Editing a nanobody against an ATP-cone protein

The target is an ATP-cone domain-containing protein from a Rhodobiaceae bacterium. The site spans two helices and the loop and short strand between them.

Target sequence: MMVVKKNGRKSPFDREKLSKSIYIALKKRPIDTDTVEKFITNISRSLEELGQSEIASNTIGTMVMDGLKDLDPVAYVRFASVYRNFREEKDFIQFVDKIDVFKKR

Starting nanobody: EVQLVESGGGLVQTGDSLRLSCAASGSTGRIYVAAWFRQAPGKQRELVARVEIDGTLNYADFAKVRFTISRDTAKQTVYLQMSSLRPEDTAVYYCAVIIKIDAYWGQGTQVTVSS

Backbone model:
């Protein structure tokens, strides 16, 4: 499955980078690993089922952000400002790299 | 508790039009992706059309000219307008949506196009 950015560029969907971004956003939150894994798995599965060859990066990003808001509002706040920059030019996969930078601080 | 109810299928003649409908009940969330798939006997299920929450469209090659996917957000309903139907369009048509983070599938509606 390919992720299509607003500028028309395409990159492969990377479940592992999605997972990293979610775990970083939930760092030190009182949410058990089983719940987090179900969240990641449901996102990945639903996108693979309906996305087939292509899906817009904005759709994935909005879906993840709204899901995080329901799961943990504190994690949502940490994620929101970096997500806004992602929506301007870059797919959510590149967003994972920005989260790794935040993790080091 | 989300349920998809498909309607509008049936037996028609070559050249006819049909509009399929798919209503999502029990839903309180936004539909992020809505799609129609079809499966003819002995064949694999294939995408017909997909629309995403921002309006992004994707059509299979066979559908690009003859079929139109649309949605009515207020009614939580997804449509497939099919025109110039041919016998090779005979299949069970399935509606699928992503609400929140989960995918939901309808039970399918039969479309049969006679010569």
């Amino acid at each position: 499955m390919m992720v299509v950015k607003k500028n028309g560029r395409k990159s492969p969907f990377d479940r592992e980078k999605l997972s990293k971004s979610i775990y970083i956003a939930l760092k030190k939150r009182p949410i058990d690993t089983d719940t987090v894994e179900k969240f990641i798995t449901n996102i990945s599965r639903s996108l693979e089922e309906l996305g087939q060859s292509e899906i817009a990066s904005n759709t994935i990003g909005t879906m993840v952000m709204d899901g995080l808001k329901d799961l943990d509002p504190v994690a949502y706040v940490r994620f929101a400002s970096v997500y806004r920059n992602f929506r301007e030019e870059k797919d959510f996969i590149q967003f994972v790299d920005k989260i790794d930078v935040f993790k080091k601080r | 508790e989300v349920q998809l109810v498909e309607s509008g299928g049936g037996l028609v003649q070559t050249g006819d039009s049909l509009r399929l409908s798919c209503a999502a009940s029990g839903s309180t969330g936004r539909i992020y992706v809505a799609a129609w798939f079809r499966q003819a006997p002995g064949k694999q299920r294939e995408l017909v059309a997909r629309v995403e929450i921002d309006g992004t469209l994707n059509y299979a090659d066979f559908a690009k000219v003859r079929f139109t996917i649309s949605r009515d957000t207020a009614k939580q309903t997804v449509y497939l307008q099919m025109s110039s139907l041919r016998p090779e369009d005979t299949a069970v048509y399935y509606c699928a949506v992503i609400i929140k983070i989960d995918a939901y599938w309808g039970q399918g509606t039969q479309v049969t196009v006679s010569s």

Residues are numbered sequentially along each chain, not by an antibody scheme, and every edit is in the binder. At the start, CDR3 lies along the target helix carrying Phe39 through Leu50, CDR2 meets the following loop and strand, and CDR1 rests on the second helix near target Asp66. All structures and binding outcomes here are computed rather than measured.

1. The first mutant has aspartate in place of Tyr32 in CDR1 and phenylalanine in place of Asp54 in CDR2. Tyr32 lies against target Thr62, Met63 and Asp66, hydrogen-bonding to the last, while Asp54 grazes target Ala56 and Thr59. Per the model, the pair probably lowers affinity greatly. No reliable bound arrangement emerges. Aspartate may both remove ring packing and repel target Asp66, though the phenylalanine could contribute.

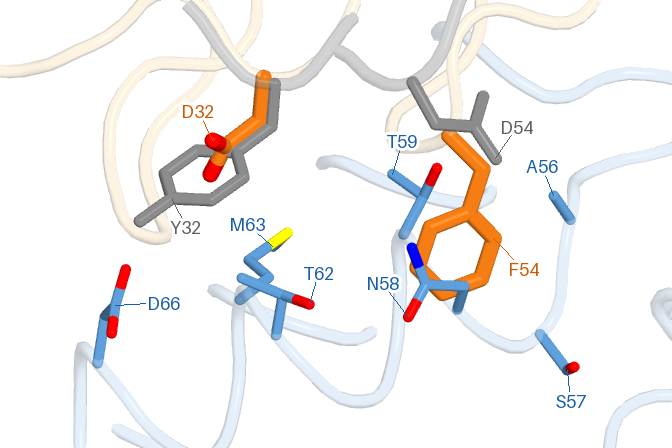
Aspartate for Tyr32 and phenylalanine for Asp54 are laid onto the earlier pose, with old side chains gray, new ones orange, and target residues including Thr59 and Asp66 blue. Throughout, dashed lines are the polar contacts of just the one model drawn; only those that persist from model to model count as bonds in the text.

2. Take aspartate in place of Tyr32 again, now with leucine in place of Ile53, a CDR2 residue that brushes target Thr59. This is predicted to hurt binding badly relative to the start. Again the binder cannot be placed with confidence, and suspicion falls on the shared aspartate.

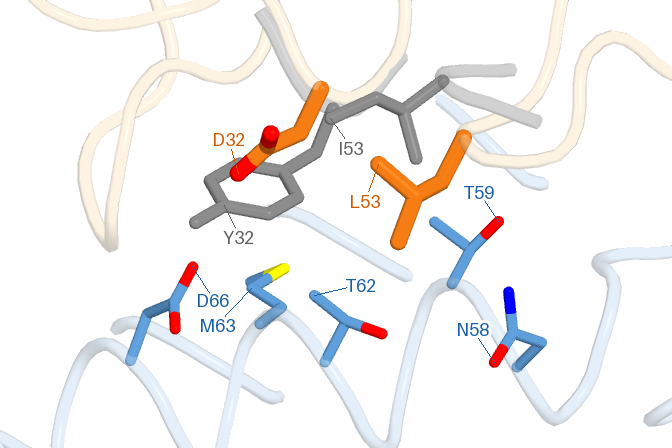
Aspartate for Tyr32 and leucine for Ile53 are overlaid on the earlier pose beside target Thr59, Thr62, Met63 and Asp66.

3. Next come glycine in place of Asp54, at the fringe of target Ala56 and Thr59, and asparagine in place of Asp102, which hydrogen-bonds from CDR3 to target Asn42. This binder outperforms the start in predicted binding and becomes the current lead, with both edits kept. Asn102 retains the bond, Gly54 makes no lasting contact, and binder Glu52 stops packing against target Ala56. Shedding negative charge may help, but the contacts do not explain the gain.

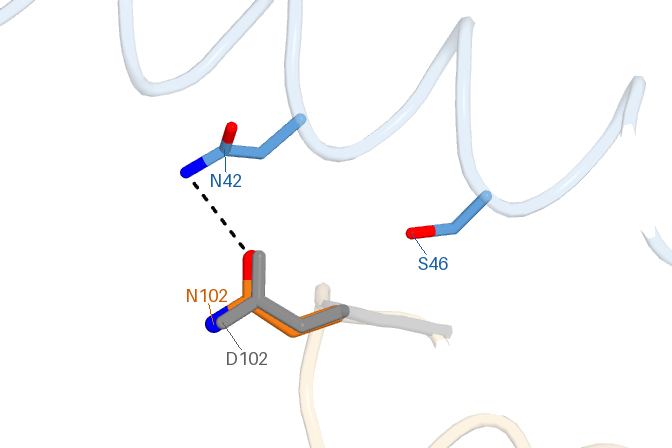
Asparagine in place of Asp102 appears with target Asn42 and Ser46.

4. This mutant puts tryptophan in place of Arg50 and arginine in place of Asn102, the partner of target Asn42. Arg50, in CDR2, rests on target Gly51 and hydrogen-bonds to the backbone of target Leu50 and Glu54. The computed effect on binding is strongly unfavorable. No dependable pose results, perhaps because a rigid indole cannot reproduce arginine's reach and spread of hydrogen-bond donors, although neither edit is isolated.

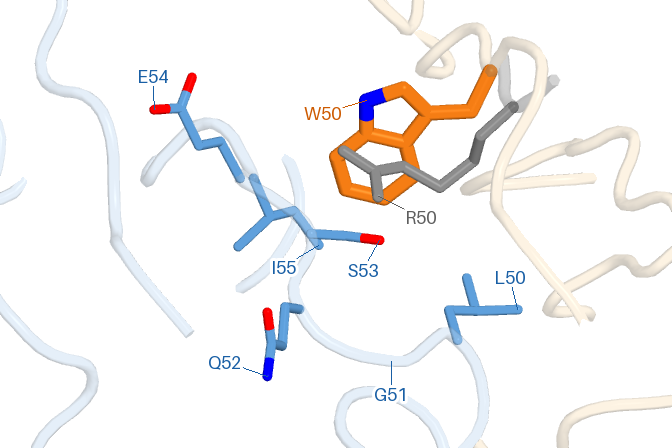
Tryptophan in place of Arg50 is drawn with the target stretch from Leu50 to Ile55.

5. In CDR3 we have isoleucine in place of Val97, which skims target Leu50, and leucine in place of Ile98, which nestles among target Ser46, Leu47, Leu50 and Met63. Modelled binding is worse than that of the current lead. Leu98 misses target Leu47, Ile97 has no stable contact, and binder Asn102 loses its hydrogen bond. The patch may be sensitive to where a side chain branches.

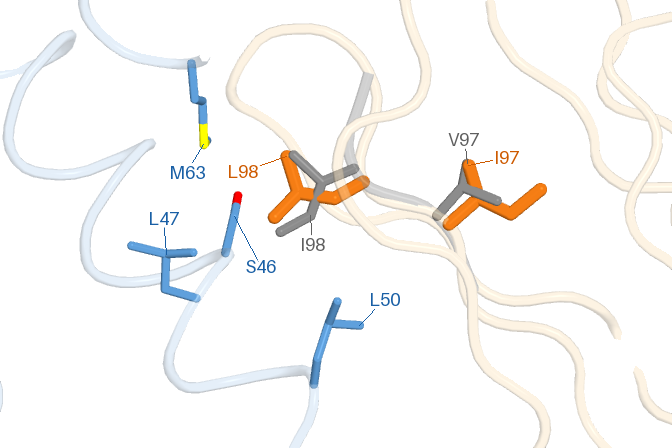
Leucine for Ile98 and isoleucine for Val97 appear with target Ser46, Leu47, Leu50 and Met63.

6. Here the edits are tryptophan in place of Tyr32, on the target's second helix, and leucine in place of Glu52. That CDR2 glutamate touches target Ile55 and hydrogen-bonds to target Thr59 and the Ala56 backbone. According to the model, affinity probably drops sharply. There is no trustworthy pose to inspect, but leucine cannot make those side-chain bonds, and tryptophan may be too bulky.

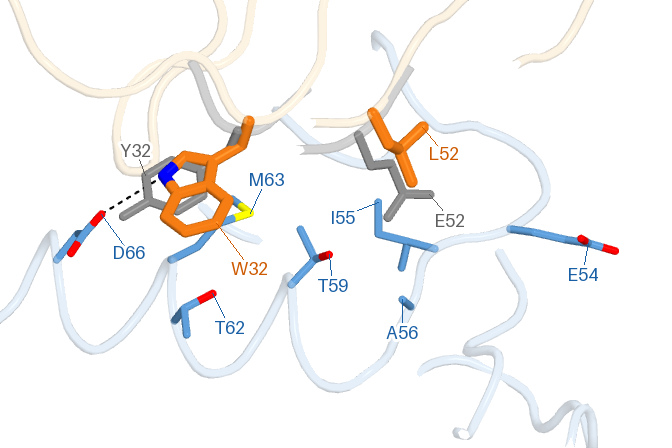
Tryptophan for Tyr32 and leucine for Glu52 are shown with target Ile55, Ala56, Thr59, Met63 and Asp66.

7. Consider leucine in place of Val33, a CDR1 residue against target Leu50, with phenylalanine in place of Ile53, which just reaches target Thr59. Predicted binding hardly changes, and the current lead stays. Leu33 still meets target Leu50, Phe53 finds no steady partner, and binder Arg50 loses its bond to the target Leu50 backbone. A somewhat larger hydrophobic residue seems acceptable at position 33.

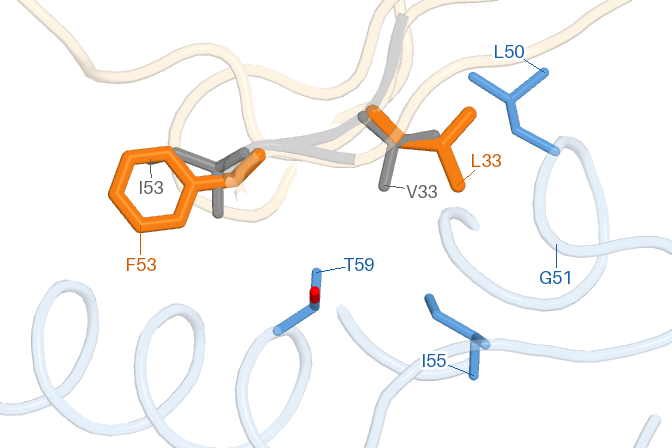
Leucine for Val33 and phenylalanine for Ile53 appear with target Leu50, Gly51, Ile55 and Thr59.

8. Now serine in place of Val33, beside target Leu50, accompanies asparagine in place of Ile101. This CDR3 isoleucine sits against target Phe39, Asn42 and Ile43, its backbone bonded to target Ser46. The mutant falls far short of the current lead in computed binding. Ser33 hydrogen-bonds to target Gln52, while Asn101 keeps the backbone bond but trades target Phe39 for Met63. New polar contacts apparently do not repay the lost hydrophobic packing.

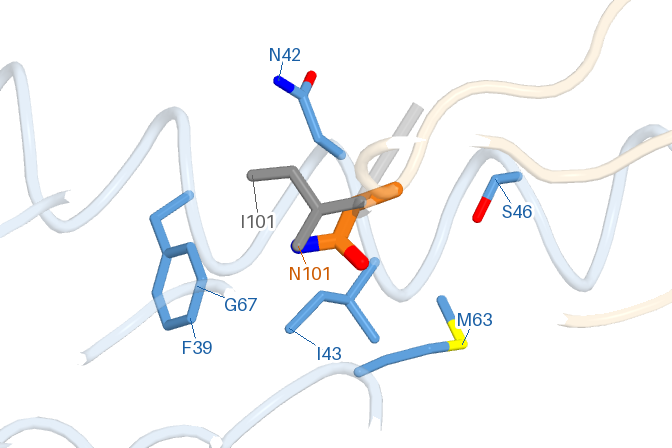
Asparagine in place of Ile101 is drawn with target Phe39, Asn42, Ile43, Ser46 and Met63.

9. This pair is alanine in place of Val33 and asparagine in place of Ile98, where both original residues lean on target Leu50. The predicted effect on binding is unfavorable. Ala33 only grazes the target, Asn98 exchanges its packing for a hydrogen bond to target Ser46, and binder Glu52 switches its bonds from target Ala56 and Thr59 to Gln52. Poorer cover of the hydrophobic patch is a plausible cause.

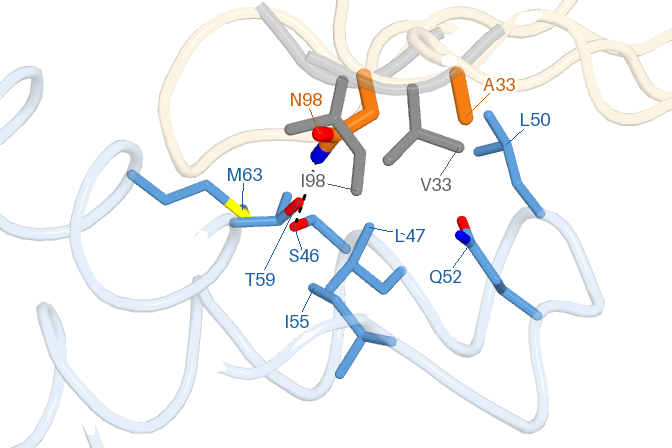
Asparagine for Ile98 and alanine for Val33 appear with target Ser46, Leu47, Leu50, Gln52 and Met63.

10. Tryptophan in place of Arg50, which holds the target loop's backbone, returns with serine in place of Ile101, the neighbor of target Phe39 and Ile43. Binding is expected to be far worse than that of the current lead. No convincing complex emerges, possibly because a polar anchor and a hydrophobic one disappear together.

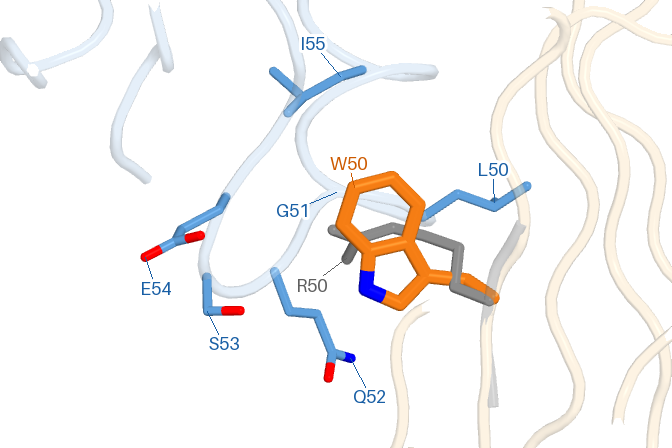
Tryptophan in place of Arg50 is laid onto the earlier pose beside target Leu50 through Ile55.

11. Threonine in place of Arg50, at the target loop, comes with leucine in place of Ile98, over target Leu47 and Met63. Per the model, these edits probably weaken affinity severely. The pose is again uncertain. Threonine is likely too short for arginine's backbone bonds, which could explain why the loss exceeds that of the earlier Leu98 mutant.

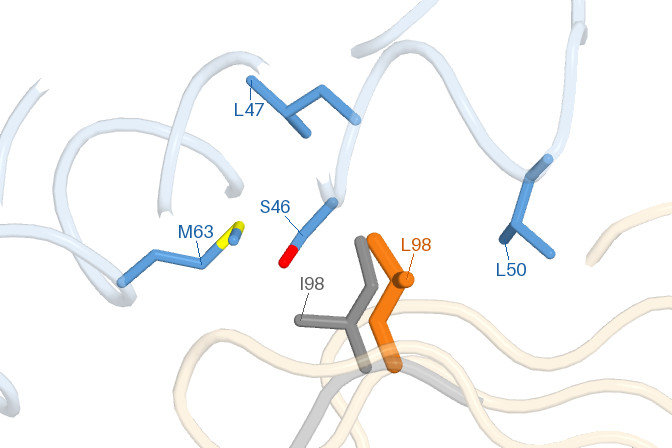
Leucine in place of Ile98 is shown with target Ser46, Leu47, Leu50 and Met63.

12. Turn to aspartate in place of Glu52, which bonds to target Ala56 and Thr59, and histidine in place of Ala103, a CDR3 residue against target Ser46 and Glu49. Modelled binding is about unchanged, and neither edit is kept. Asp52 holds only the target Ala56 backbone, while His103 adds contact with target Arg45 and Leu50 and further bonding to Ser46. Gains and losses may cancel.

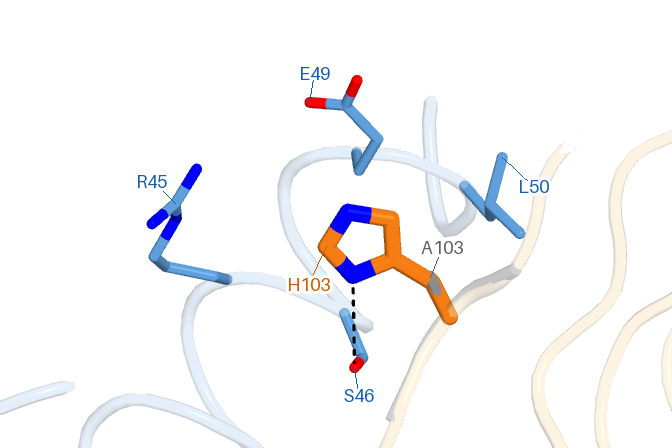
Histidine in place of Ala103 appears with target Arg45, Ser46, Glu49 and Leu50.

13. Within CDR3, serine in place of Ala96, which contacts target Leu50, joins tyrosine in place of Ile101, by target Phe39, Asn42 and Ile43. This binder roughly matches the current lead in predicted binding and is not carried forward. Tyr101 keeps those neighbors and hydrogen-bonds to the backbone of target Met63 and Gly67, but Ser96 scarcely reaches the target and binder Ile98 leaves Met63. There seems to be room for a ring at position 101.

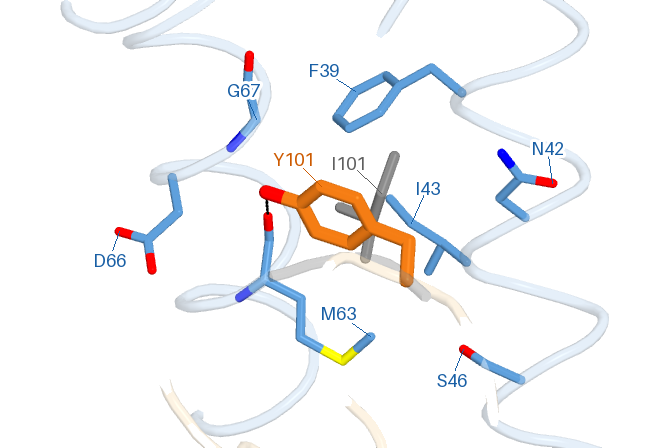
Tyrosine in place of Ile101 is drawn with target Phe39, Asn42, Ile43, Met63 and Gly67.

14. Next are tryptophan in place of Ile98, on the patch around target Leu47, and histidine in place of Asn102, which bonds to target Asn42. The computed effect on binding is very unfavorable. Trp98 keeps the old contacts and adds target Ile55, yet His102 loses the bond, binder Ala96 leaves target Leu50, and framework Trp105 loses its bond to target Glu49. The indole may wedge its neighbors away.

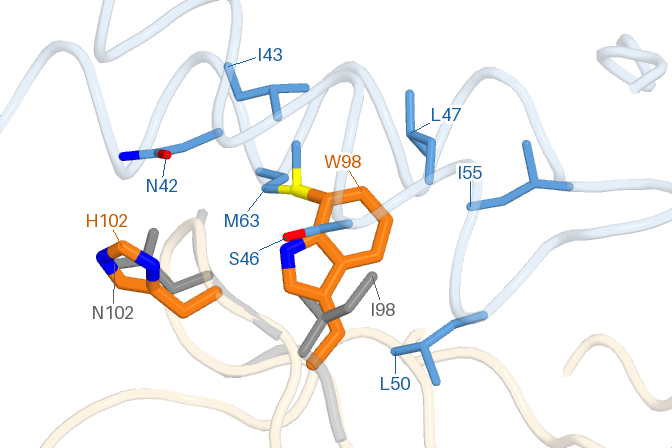
Tryptophan for Ile98 and histidine for Asn102 appear with target Asn42, Leu47, Leu50, Ile55 and Met63.

15. In CDR1 we have proline in place of Arg30, which in the current lead only brushes target Asp66, and histidine in place of Tyr32, against target Thr62, Met63 and Asp66. Predicted binding is better than that of the current lead, and both edits are adopted. His32 preserves tyrosine's contacts and adds a hydrogen bond to target Thr62, though binder Asn102 loses its own. A compact polar ring may suit this helix, and proline may stiffen the loop.

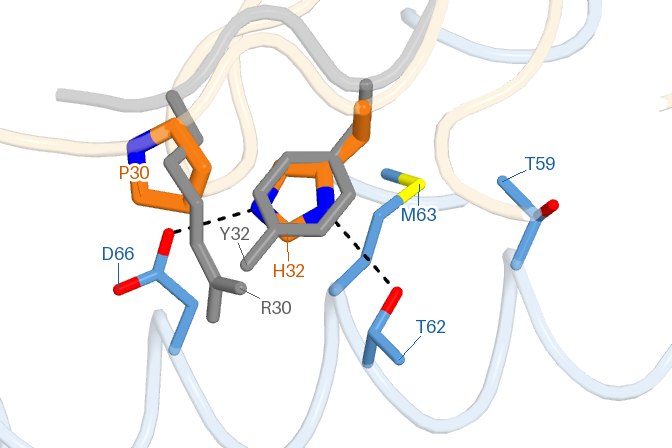
Histidine for Tyr32 and proline for Arg30 are shown with target Thr59, Thr62, Met63 and Asp66.

16. This mutant has serine in place of Gly29, a CDR1 residue with no consistent contact, and phenylalanine in place of Ala96, against target Leu50. By the model's estimate, the pair probably boosts affinity, so it becomes the current lead. Phe96 covers target Glu49 and Leu50, and Ser29 grazes target Asp66, which binder Lys100 now also meets. Binder Ile98 lets go of target Leu47 and Leu50. The ring may take over part of that packing, though serine's share is unknown.

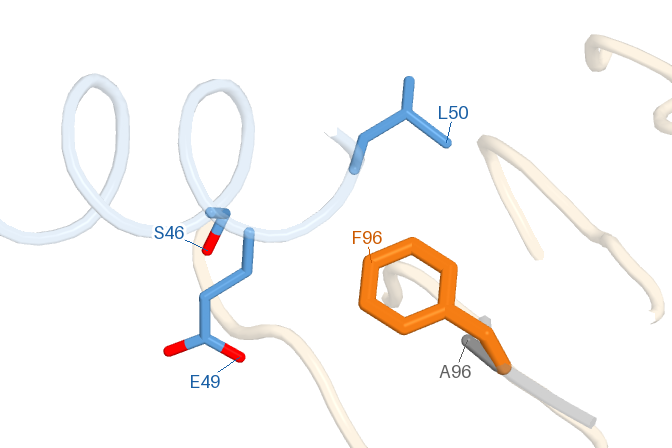
Phenylalanine in place of Ala96 appears with target Ser46, Glu49 and Leu50.

17. Take methionine in place of Ile98, now touching target Ser46 and Met63, with leucine in place of Ile101, against target Phe39, Asn42 and Ile43. Together they are predicted to hurt binding. Met98 regains target Leu47 and Leu50, while Leu101 swaps target Asn42 for Gly67. These contacts do not account for the loss; isoleucine's stiffer, beta-branched shape may matter.

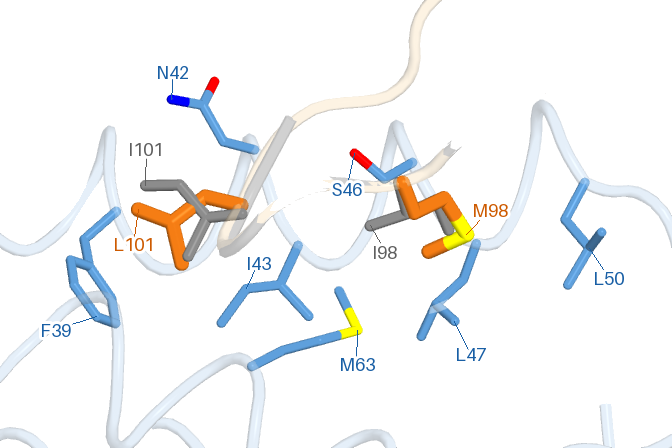
Leucine for Ile101 and methionine for Ile98 are drawn with target Phe39, Ile43, Leu47, Leu50 and Met63.

The best design is mutant 16, which carries Ser29, Pro30, His32, Gly54, Phe96 and Asn102. It is predicted to bind far better than the start, with a confidently modelled interface.

Final sequence: EVQLVESGGGLVQTGDSLRLSCAASGSTSPIHVAAWFRQAPGKQRELVARVEIGGTLNYADFAKVRFTISRDTAKQTVYLQMSSLRPEDTAVYYCFVIIKINAYWGQGTQVTVSS

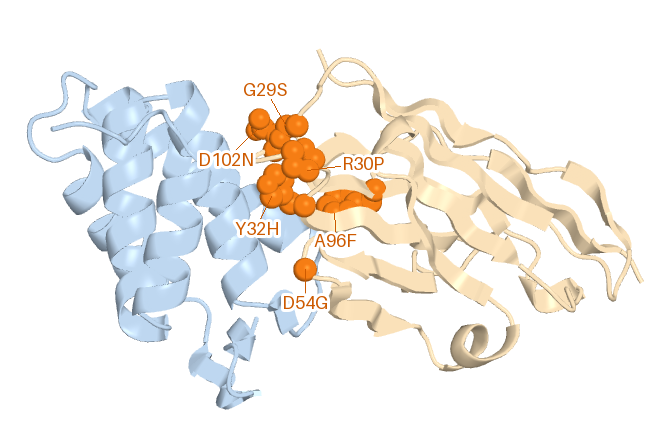
The whole final complex shows the target in pale blue and the binder in pale orange, with side chains that differ from the start as orange spheres.

On this target, the predictions favor well-fitted hydrophobic side chains along the first helix: binder Val33 and Phe96 on target Leu50, binder Ile98 between target Ser46 and Met63, and binder Ile101 against target Phe39 and Ile43. Leucine at 33 and tyrosine at 101 appear tolerated, whereas every mutant lacking Ile98 does worse.

Around that core they favor polar partners. Binder Arg50 and Glu52 hydrogen-bond to the backbone of the target strand, and a modest ring at 32, histidine in the best design, engages target Thr62 and Asp66. In the final model, binder Asn102 and Trp105 bond to target Asn42 and Glu49 respectively, and binder Lys100 forms a salt bridge with target Asp70.

Because the edits all come in pairs, single-position rules remain inferences. With that caution, the predictions favor keeping Arg50 and Ile98, and avoiding aspartate at 32, small polar residues at 101, and alanine or serine at 33. Touching more of the target does not by itself improve predicted binding.